Student: The target is the bacterial flagellar hook-basal body complex protein FliE: MQVNSILTSDFEKAFQTKESTQNNPVEDFKKFVYAVDQQIKKSLELKKEFIEGKDVPLYEISVQAQKAKISLELLVKIRDQAVAAYKEIVNMQI

The starting minibinder is: SRRRRRRRLLRALREAFRRFQEASPKLEAAAEAAEEGGVEEFEEALDTFREMLVDFLDAMEEFVNA

The predicted pose of the binder on its target:
């Protein structure tokens, strides 16, 4: 429960910054996609370090695994939103 | 002409959507496999998915602005 709250806070901060300063929703959406991608890759890098035998604190492994899970769930929701937007665009006249 | 450009952009948008839709199930499969040790495969699938999604978003923006 608490780990999810920490991860959500990081992403919420990024969203708030974009919403307050940007009027281009596609660019904001792309920035969010890159942020989610970056978080997942950070989590994968930590996993690689652990597998390579580096001294990674057990707490950090658990936090990063949960962040990766939540980030992947967000990426799935991004996909759904993009598909919905596509259907609206294609269903509009020309 | 503007009509020809819009048609070309619509075809490009549909192609970008198709590629994006193909990348989605591959990422899901790679994510499930990664729990058993497929980190490199998952990272490659994630890179492909991100690239296709960004291309898809760009194509939508170009079509809407045409």
């Amino acid at each position: 429960m608490q780990v999810n709250s920490i991860l959500t806070s990081d992403f919420e901060k990024a969203f708030q910054t974009k919403e307050s300063t940007q009027n281009n929703p596609v660019e904001d959406f792309k920035k969010f996609v890159y942020a989610v991608d970056q978080q997942i890759k950070k989590s994968l890098e930590l996993k690689k370090e652990f597998i390579e035998g580096k001294d990674v604190p057990l707490y950090e492994i658990s936090v990063q695994a949960q962040k990766a899970k939540i980030s992947l769930e967000l990426l799935v929701k991004i996909r759904d939103q993009a598909v919905a937007a596509y259907k609206e665009i294609v269903n509009m006249q020309i | 002409s503007r009509r020809r450009r819009r048609r070309r952009l619509l075809r490009a948008l549909r192609e970008a959507f198709r590629r994006f839709q193909e990348a989605s199930p591959k990422l899901e499969a790679a994510a499930e496999a990664a729990e058993e040790g497929g980190v490199e495969e998952f990272e490659e699938a994630l890179d492909t998915f991100r690239e296709m999604l960004v291309d898809f978003l760009d194509a939508m923006e170009e079509f809407v602005n045409a």

Tutor: All structures and binding outcomes here are computed predictions, not measurements.

Student: Would you expect R6I with M60H to loosen this binder's hold on FliE?

Tutor: Yes, the predicted hold loosens, so the starting design stays. Binder position 6, in the first helix, has no steady contact either way. Met60, in the second helix, sits against FliE's Ala85, Tyr86 and Ile89, whereas histidine meets Phe15 and Ile89, and nearby contacts shift. A polar ring may suit this hydrophobic patch poorly, though the two changes aren't separated.

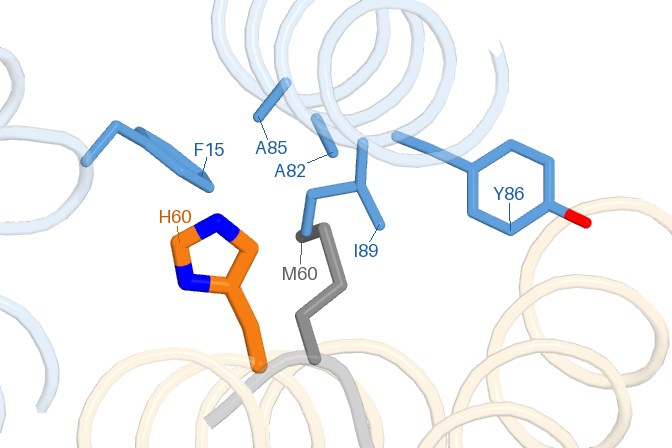
M60H near FliE's Phe15, Tyr86 and Ile89, with the old side chain gray, the new one orange and target residues blue. Each close-up shows one of several predicted models, with close polar atoms joined by dashes; the text follows the consensus of the predictions, so the two can differ.

Student: Would R14K be a gain or a loss for binding?

Tutor: Neither, by prediction, so it isn't kept. Arg14, in the binder's first helix, only grazes FliE's Tyr86 and Val90. Lysine keeps the positive charge and still brushes Tyr86.

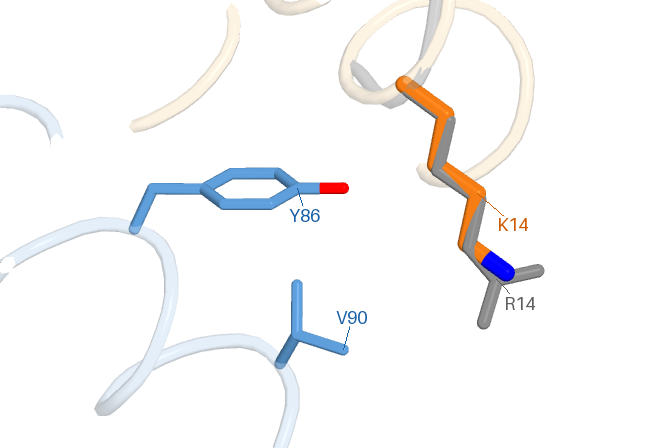
R14K beside FliE's Tyr86 and Val90.

Student: So if I introduce L13I, does binding go down?

Tutor: Yes, predicted binding drops, and the binder keeps Leu13. Both side chains rest against FliE's Tyr86, and the binder's Arg14 even gains contact with that ring, so the contacts don't explain the loss. Isoleucine branches closer to the backbone, which may fit this spot in the helix less well.

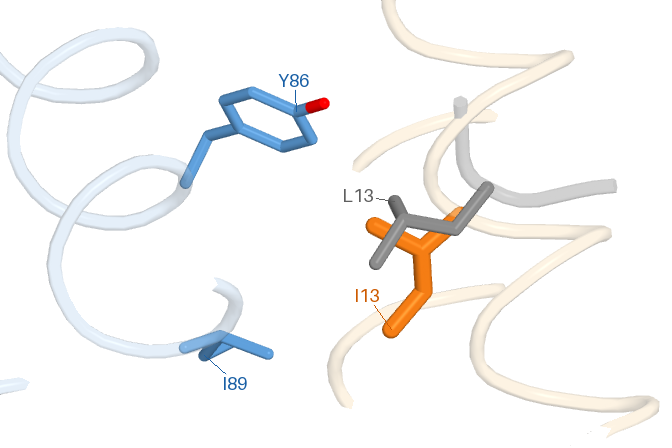
L13I beside FliE's Tyr86 and Ile89.

Student: Does L57I improve binding, or is it a liability?

Tutor: It improves predicted binding, and this mutant becomes the best design so far. In the binder's second helix, both residues lie against FliE's Phe29 and Lys30. With the same partners and similar hydrophobicity, the gain may come from shape: isoleucine could sit more snugly against the ring and the lysine's carbon chain.

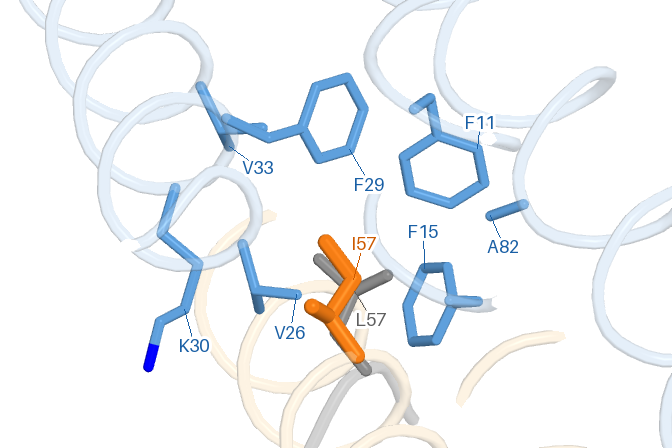
L57I among FliE's Val26, Phe29, Lys30 and Val33.

Student: Is E35M with F56M an upgrade over the best design so far?

Tutor: No, it's a predicted sideways move, and neither is kept. The binder's Glu35 only skims FliE's Lys47, and methionine there finds no steady partner. In the second helix, Phe56 meets FliE's Ala82 and Tyr86, while Met56 retains just Ala82. That suggests the binder can do without a ring at 56.

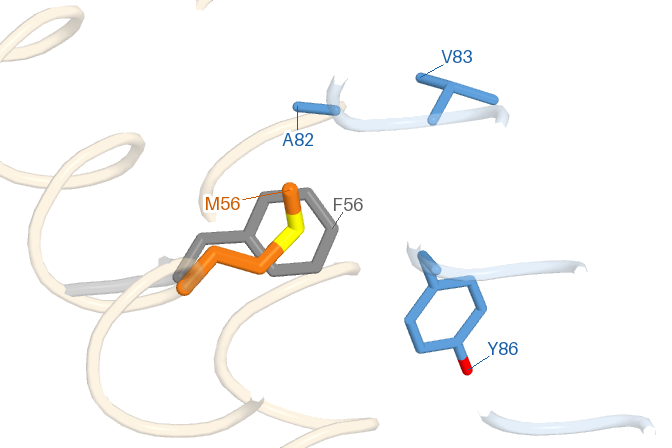
F56M near FliE's Ala82, Val83 and Tyr86.

Student: Would you expect F17Y with F56L to loosen the hold?

Tutor: No, the modelled hold tightens, and both carry forward. Tyr17, in the binder's first helix, keeps phenylalanine's contacts with FliE's Val83 and Tyr86 while adding a hydroxyl. Leu56 has only light contact with FliE's Ala82 and Tyr86, but the binder's Leu53 now reaches the target's Ile78. A smaller residue at 56 may let its neighbors settle closer, though either change could be responsible.

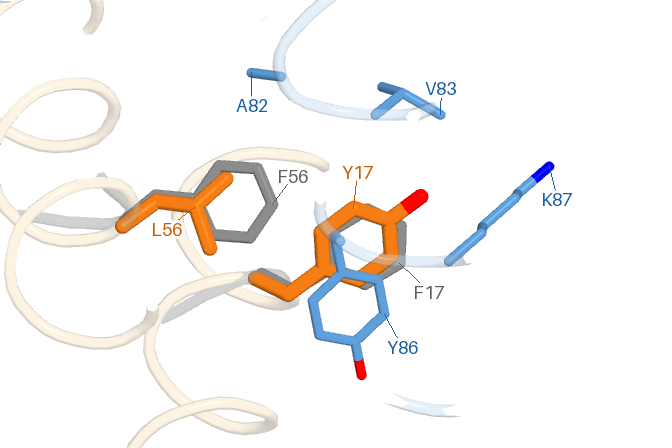
F17Y and F56L near FliE's Ala82, Val83 and Tyr86.

Student: On this new background, would R14K be a gain or a loss?

Tutor: Neither one, as computed, so the binder keeps Arg14. Both side chains just graze FliE's Tyr86, presumably leaving little to gain or lose.

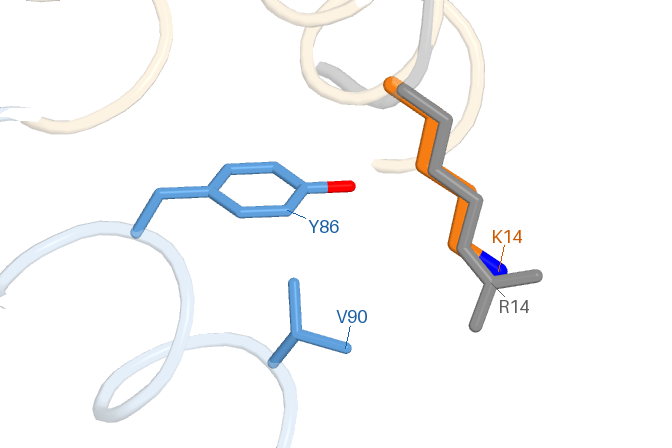
R14K near FliE's Tyr86 and Val90.

Student: So if I introduce E43Y, does binding go down?

Tutor: Yes, predicted binding drops sharply, and the change is discarded. Glu43, in the binder's second helix, lightly touches FliE's Lys41 and Leu44. Tyrosine presses against both and hydrogen-bonds to the backbone of FliE's Glu45, but the binder's Ala34 loses its backbone hydrogen bond to the target's Lys47. Added bulk may displace the binder, and losing a negative charge beside several lysines may also cost it.

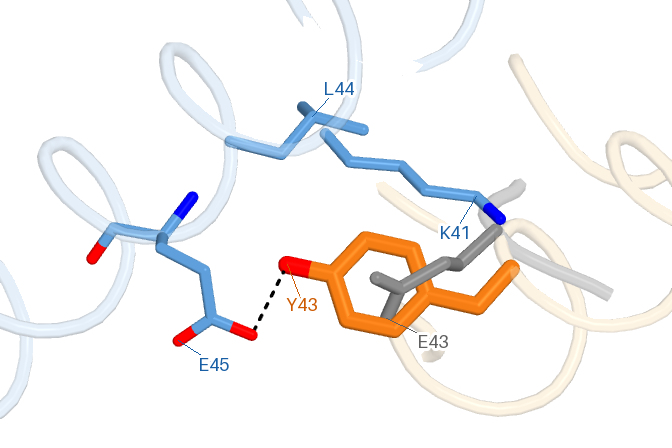
E43Y beside FliE's Lys41, Leu44 and Glu45.

Student: Does F20L with V39L improve binding, or is it a liability?

Tutor: It improves computed binding, and both join the best design so far. In the first helix, Leu20 stays against FliE's Arg79 but gives up Ala82. In the second, Leu39 keeps valine's contacts with FliE's Leu44 and Lys47 and adds Lys48. The binder's Leu27, Leu53 and Leu56 also pick up the target's Leu72, Arg79 and Ala82, respectively. The pair may seat both helices better, but neither change earns the credit alone.

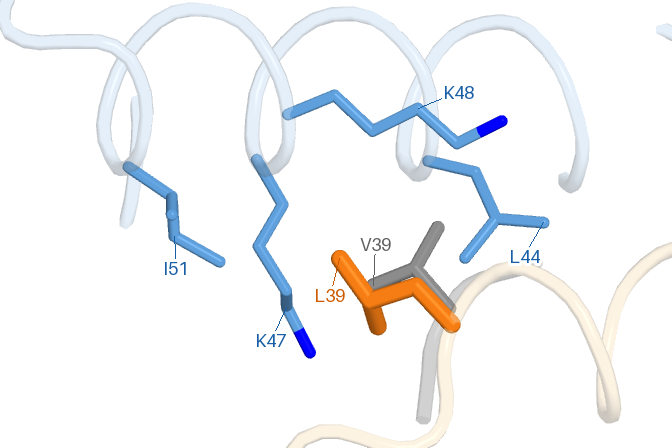
V39L among FliE's Leu44, Lys47, Lys48 and Ile51.

Student: Is R6E with F63L an upgrade?

Tutor: No, the prediction is a sideways move, so neither stays. The binder's Arg6 brushes FliE's Gln93, while glutamate has no steady contact. Near the binder's end, Phe63 lies against FliE's Ile89 and Gln93, whereas leucine merely skims Ile89. The binder's Leu10 gains contact with that glutamine, perhaps compensating.

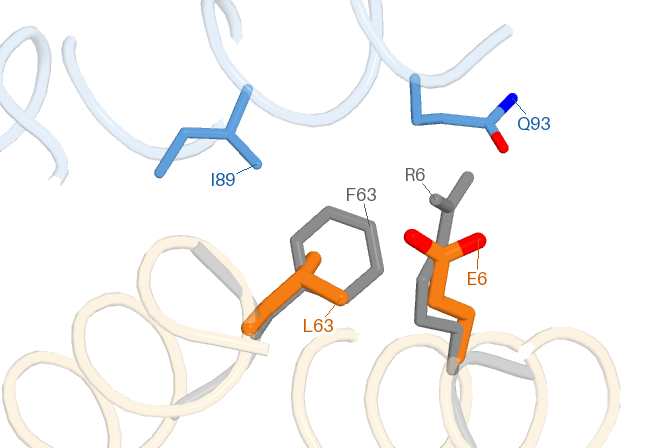
F63L and R6E with FliE's Ile89 and Gln93.

Student: Would you expect R6K with R14K to loosen the hold?

Tutor: No, the expected hold is about the same, and both arginines remain. Either residue at 6 grazes FliE's Gln93. The binder's Arg14 now rests on FliE's Tyr86, and lysine touches it more lightly, so that contact seems to matter little.

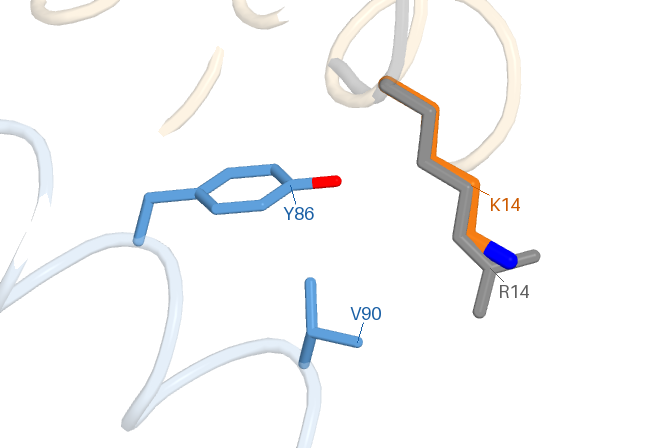
R14K with FliE's Tyr86 and Val90.

Student: Would M60V be a gain or a loss?

Tutor: Neither, in the prediction, so the binder keeps Met60. Here methionine spans FliE's Phe11, Phe15, Ala82, Ala85, Tyr86 and Ile89, while valine retains only Phe15 and Ile89. The binder's Val64 also loses FliE's Ile89, but new contacts from binder residues Leu10, Leu13 and Leu56 may offset that. Since a smaller hydrophobic residue is tolerated, histidine's polarity looks a likelier culprit than its reach in the earlier mutant.

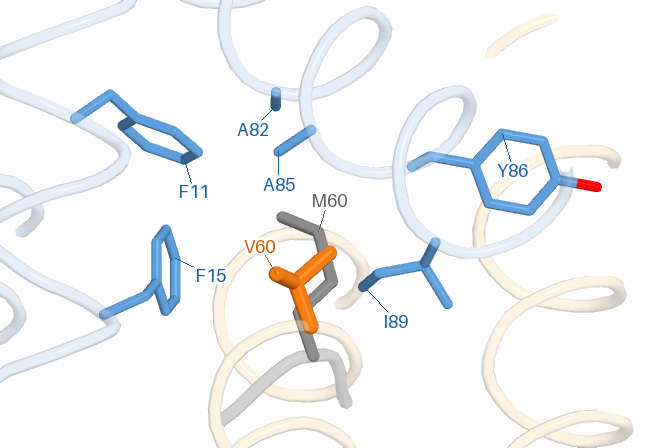
M60V among FliE's Phe11, Phe15, Tyr86 and Ile89.

Student: So if I introduce L20P with L46V, does binding go down?

Tutor: Yes, modelled binding falls steeply, and both are dropped. The binder's Pro20 hardly reaches FliE's Arg79, where leucine sat firmly. In the second helix, Leu46 covers FliE's Ile40 and Lys41, but valine keeps only Ile40. Proline lacks the backbone hydrogen that a helix needs for bonding, making it a plausible cause, though the shorter valine may contribute.

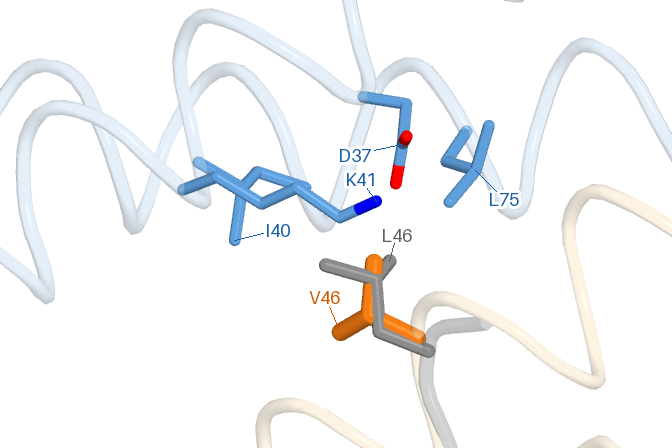
L46V near FliE's Asp37, Ile40 and Lys41.

Student: Does E61A improve binding, or is it a liability?

Tutor: Neither; it's predicted to be neutral and isn't kept. Like the binder's Glu61, alanine touches FliE's Val26, and it removes a negative charge close to the target's Glu27. That repulsion is probably too weak to matter much.

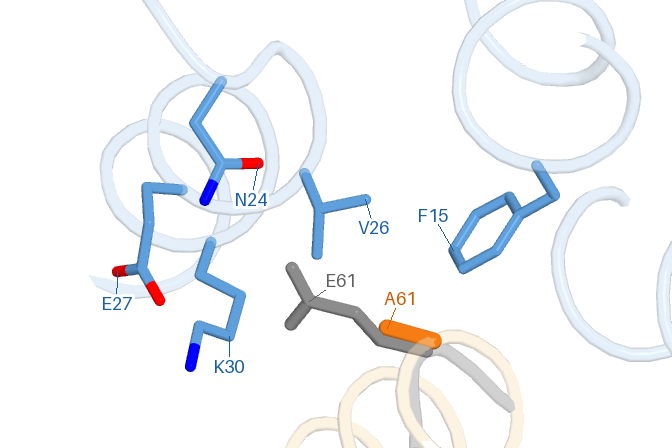
E61A near FliE's Val26, Glu27 and Lys30.

Student: Is V54I with D58Y an upgrade over the best design so far?

Tutor: No, it's a predicted downgrade, so neither carries forward. The binder's Val54 touches FliE's Tyr34, and isoleucine adds Lys30 and Val33. However, the salt bridge from the binder's Asp58 to FliE's Lys30 gives way to tyrosine's hydrogen bond and packing. Losing the charge pair may outweigh the added contact, or the two larger residues may crowd each other.

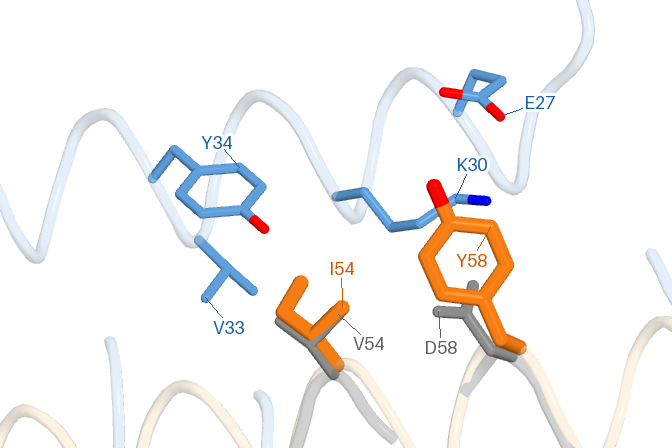
V54I and D58Y near FliE's Lys30, Val33 and Tyr34.

Student: Would you expect L10V to loosen the hold?

Tutor: No, the computed hold is essentially unchanged, and the binder keeps Leu10. Leucine skims FliE's Val90, while valine meets Ile94, as does the binder's Phe63 in this mutant. Contacts at the very end of the target seem to add little.

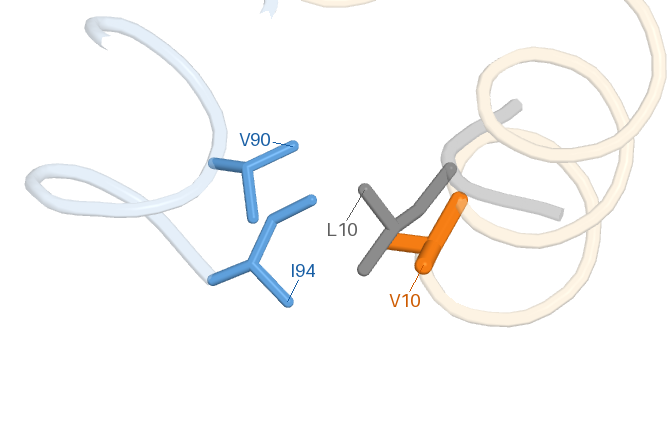
L10V near FliE's Val90 and Ile94.

Student: Would F49R with M60F be a gain or a loss?

Tutor: A large predicted loss, so both are rejected. The binder's Phe49 lies against FliE's Leu75 and Arg79, and Met60 fills the hydrophobic patch around the target's Phe15 and Ile89. The mutant can't be placed reliably, so its contacts are unknown. Arginine might put a positive charge beside FliE's Arg79, and a rigid ring at 60 might not fit, but those are inferences.

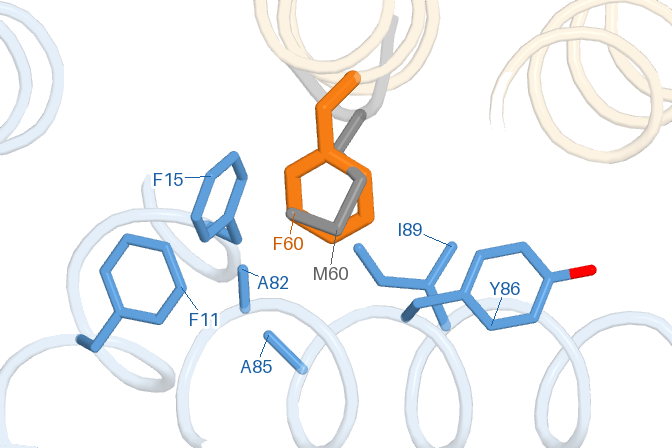
M60F, with the mutant overlaid on the earlier design's pose, among FliE's Phe11, Phe15, Tyr86 and Ile89.

Student: Which design comes out best overall?

Tutor: The one carrying F17Y, F20L, V39L, F56L and L57I. Its predicted binding is far better than the starting design's, and its interface is modelled with confidence.

Its sequence is: SRRRRRRRLLRALREAYRRLQEASPKLEAAAEAAEEGGLEEFEEALDTFREMLVDLIDAMEEFVNA

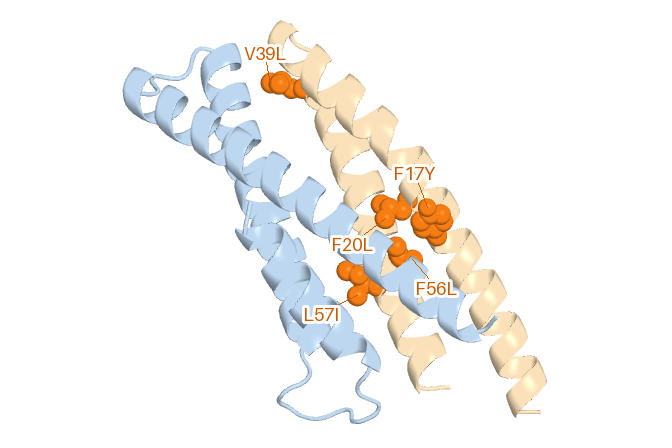
The whole final complex, with FliE pale blue, the binder pale orange and side chains that differ from the start as orange spheres.

Student: So what does FliE want from a binder?

Tutor: The predictions favor a hydrophobic face across both helices, with shape counting for more than bulk. On the first, Leu13 and Tyr17 meet FliE's Tyr86, and Leu20 meets its Arg79. On the second, Leu39 and Leu46 cover the target's stretch from Ile40 to Lys48, while Phe49 and Leu56 meet its Leu75 and Ala82, respectively. Isoleucine at 57, against FliE's Phe29 and Lys30, is the only gain traced to a single change; the others come in pairs. Position 60 accepts methionine or valine.

They also favor keeping complementary charges: the binder's Glu43, Asp47 and Asp58 pair with FliE's Lys48, Lys41 and Lys30, and the binder's Arg50 with the target's Asp37. Binder positions 6, 10, 14, 61 and 63 look more forgiving.

They argue against isoleucine at 13 and especially tyrosine at 43. Less certainly, because those changes come paired, they discourage proline within a helix, polar or charged residues at 49 and 60, and trading the salt bridge at 58 for a bulky ring.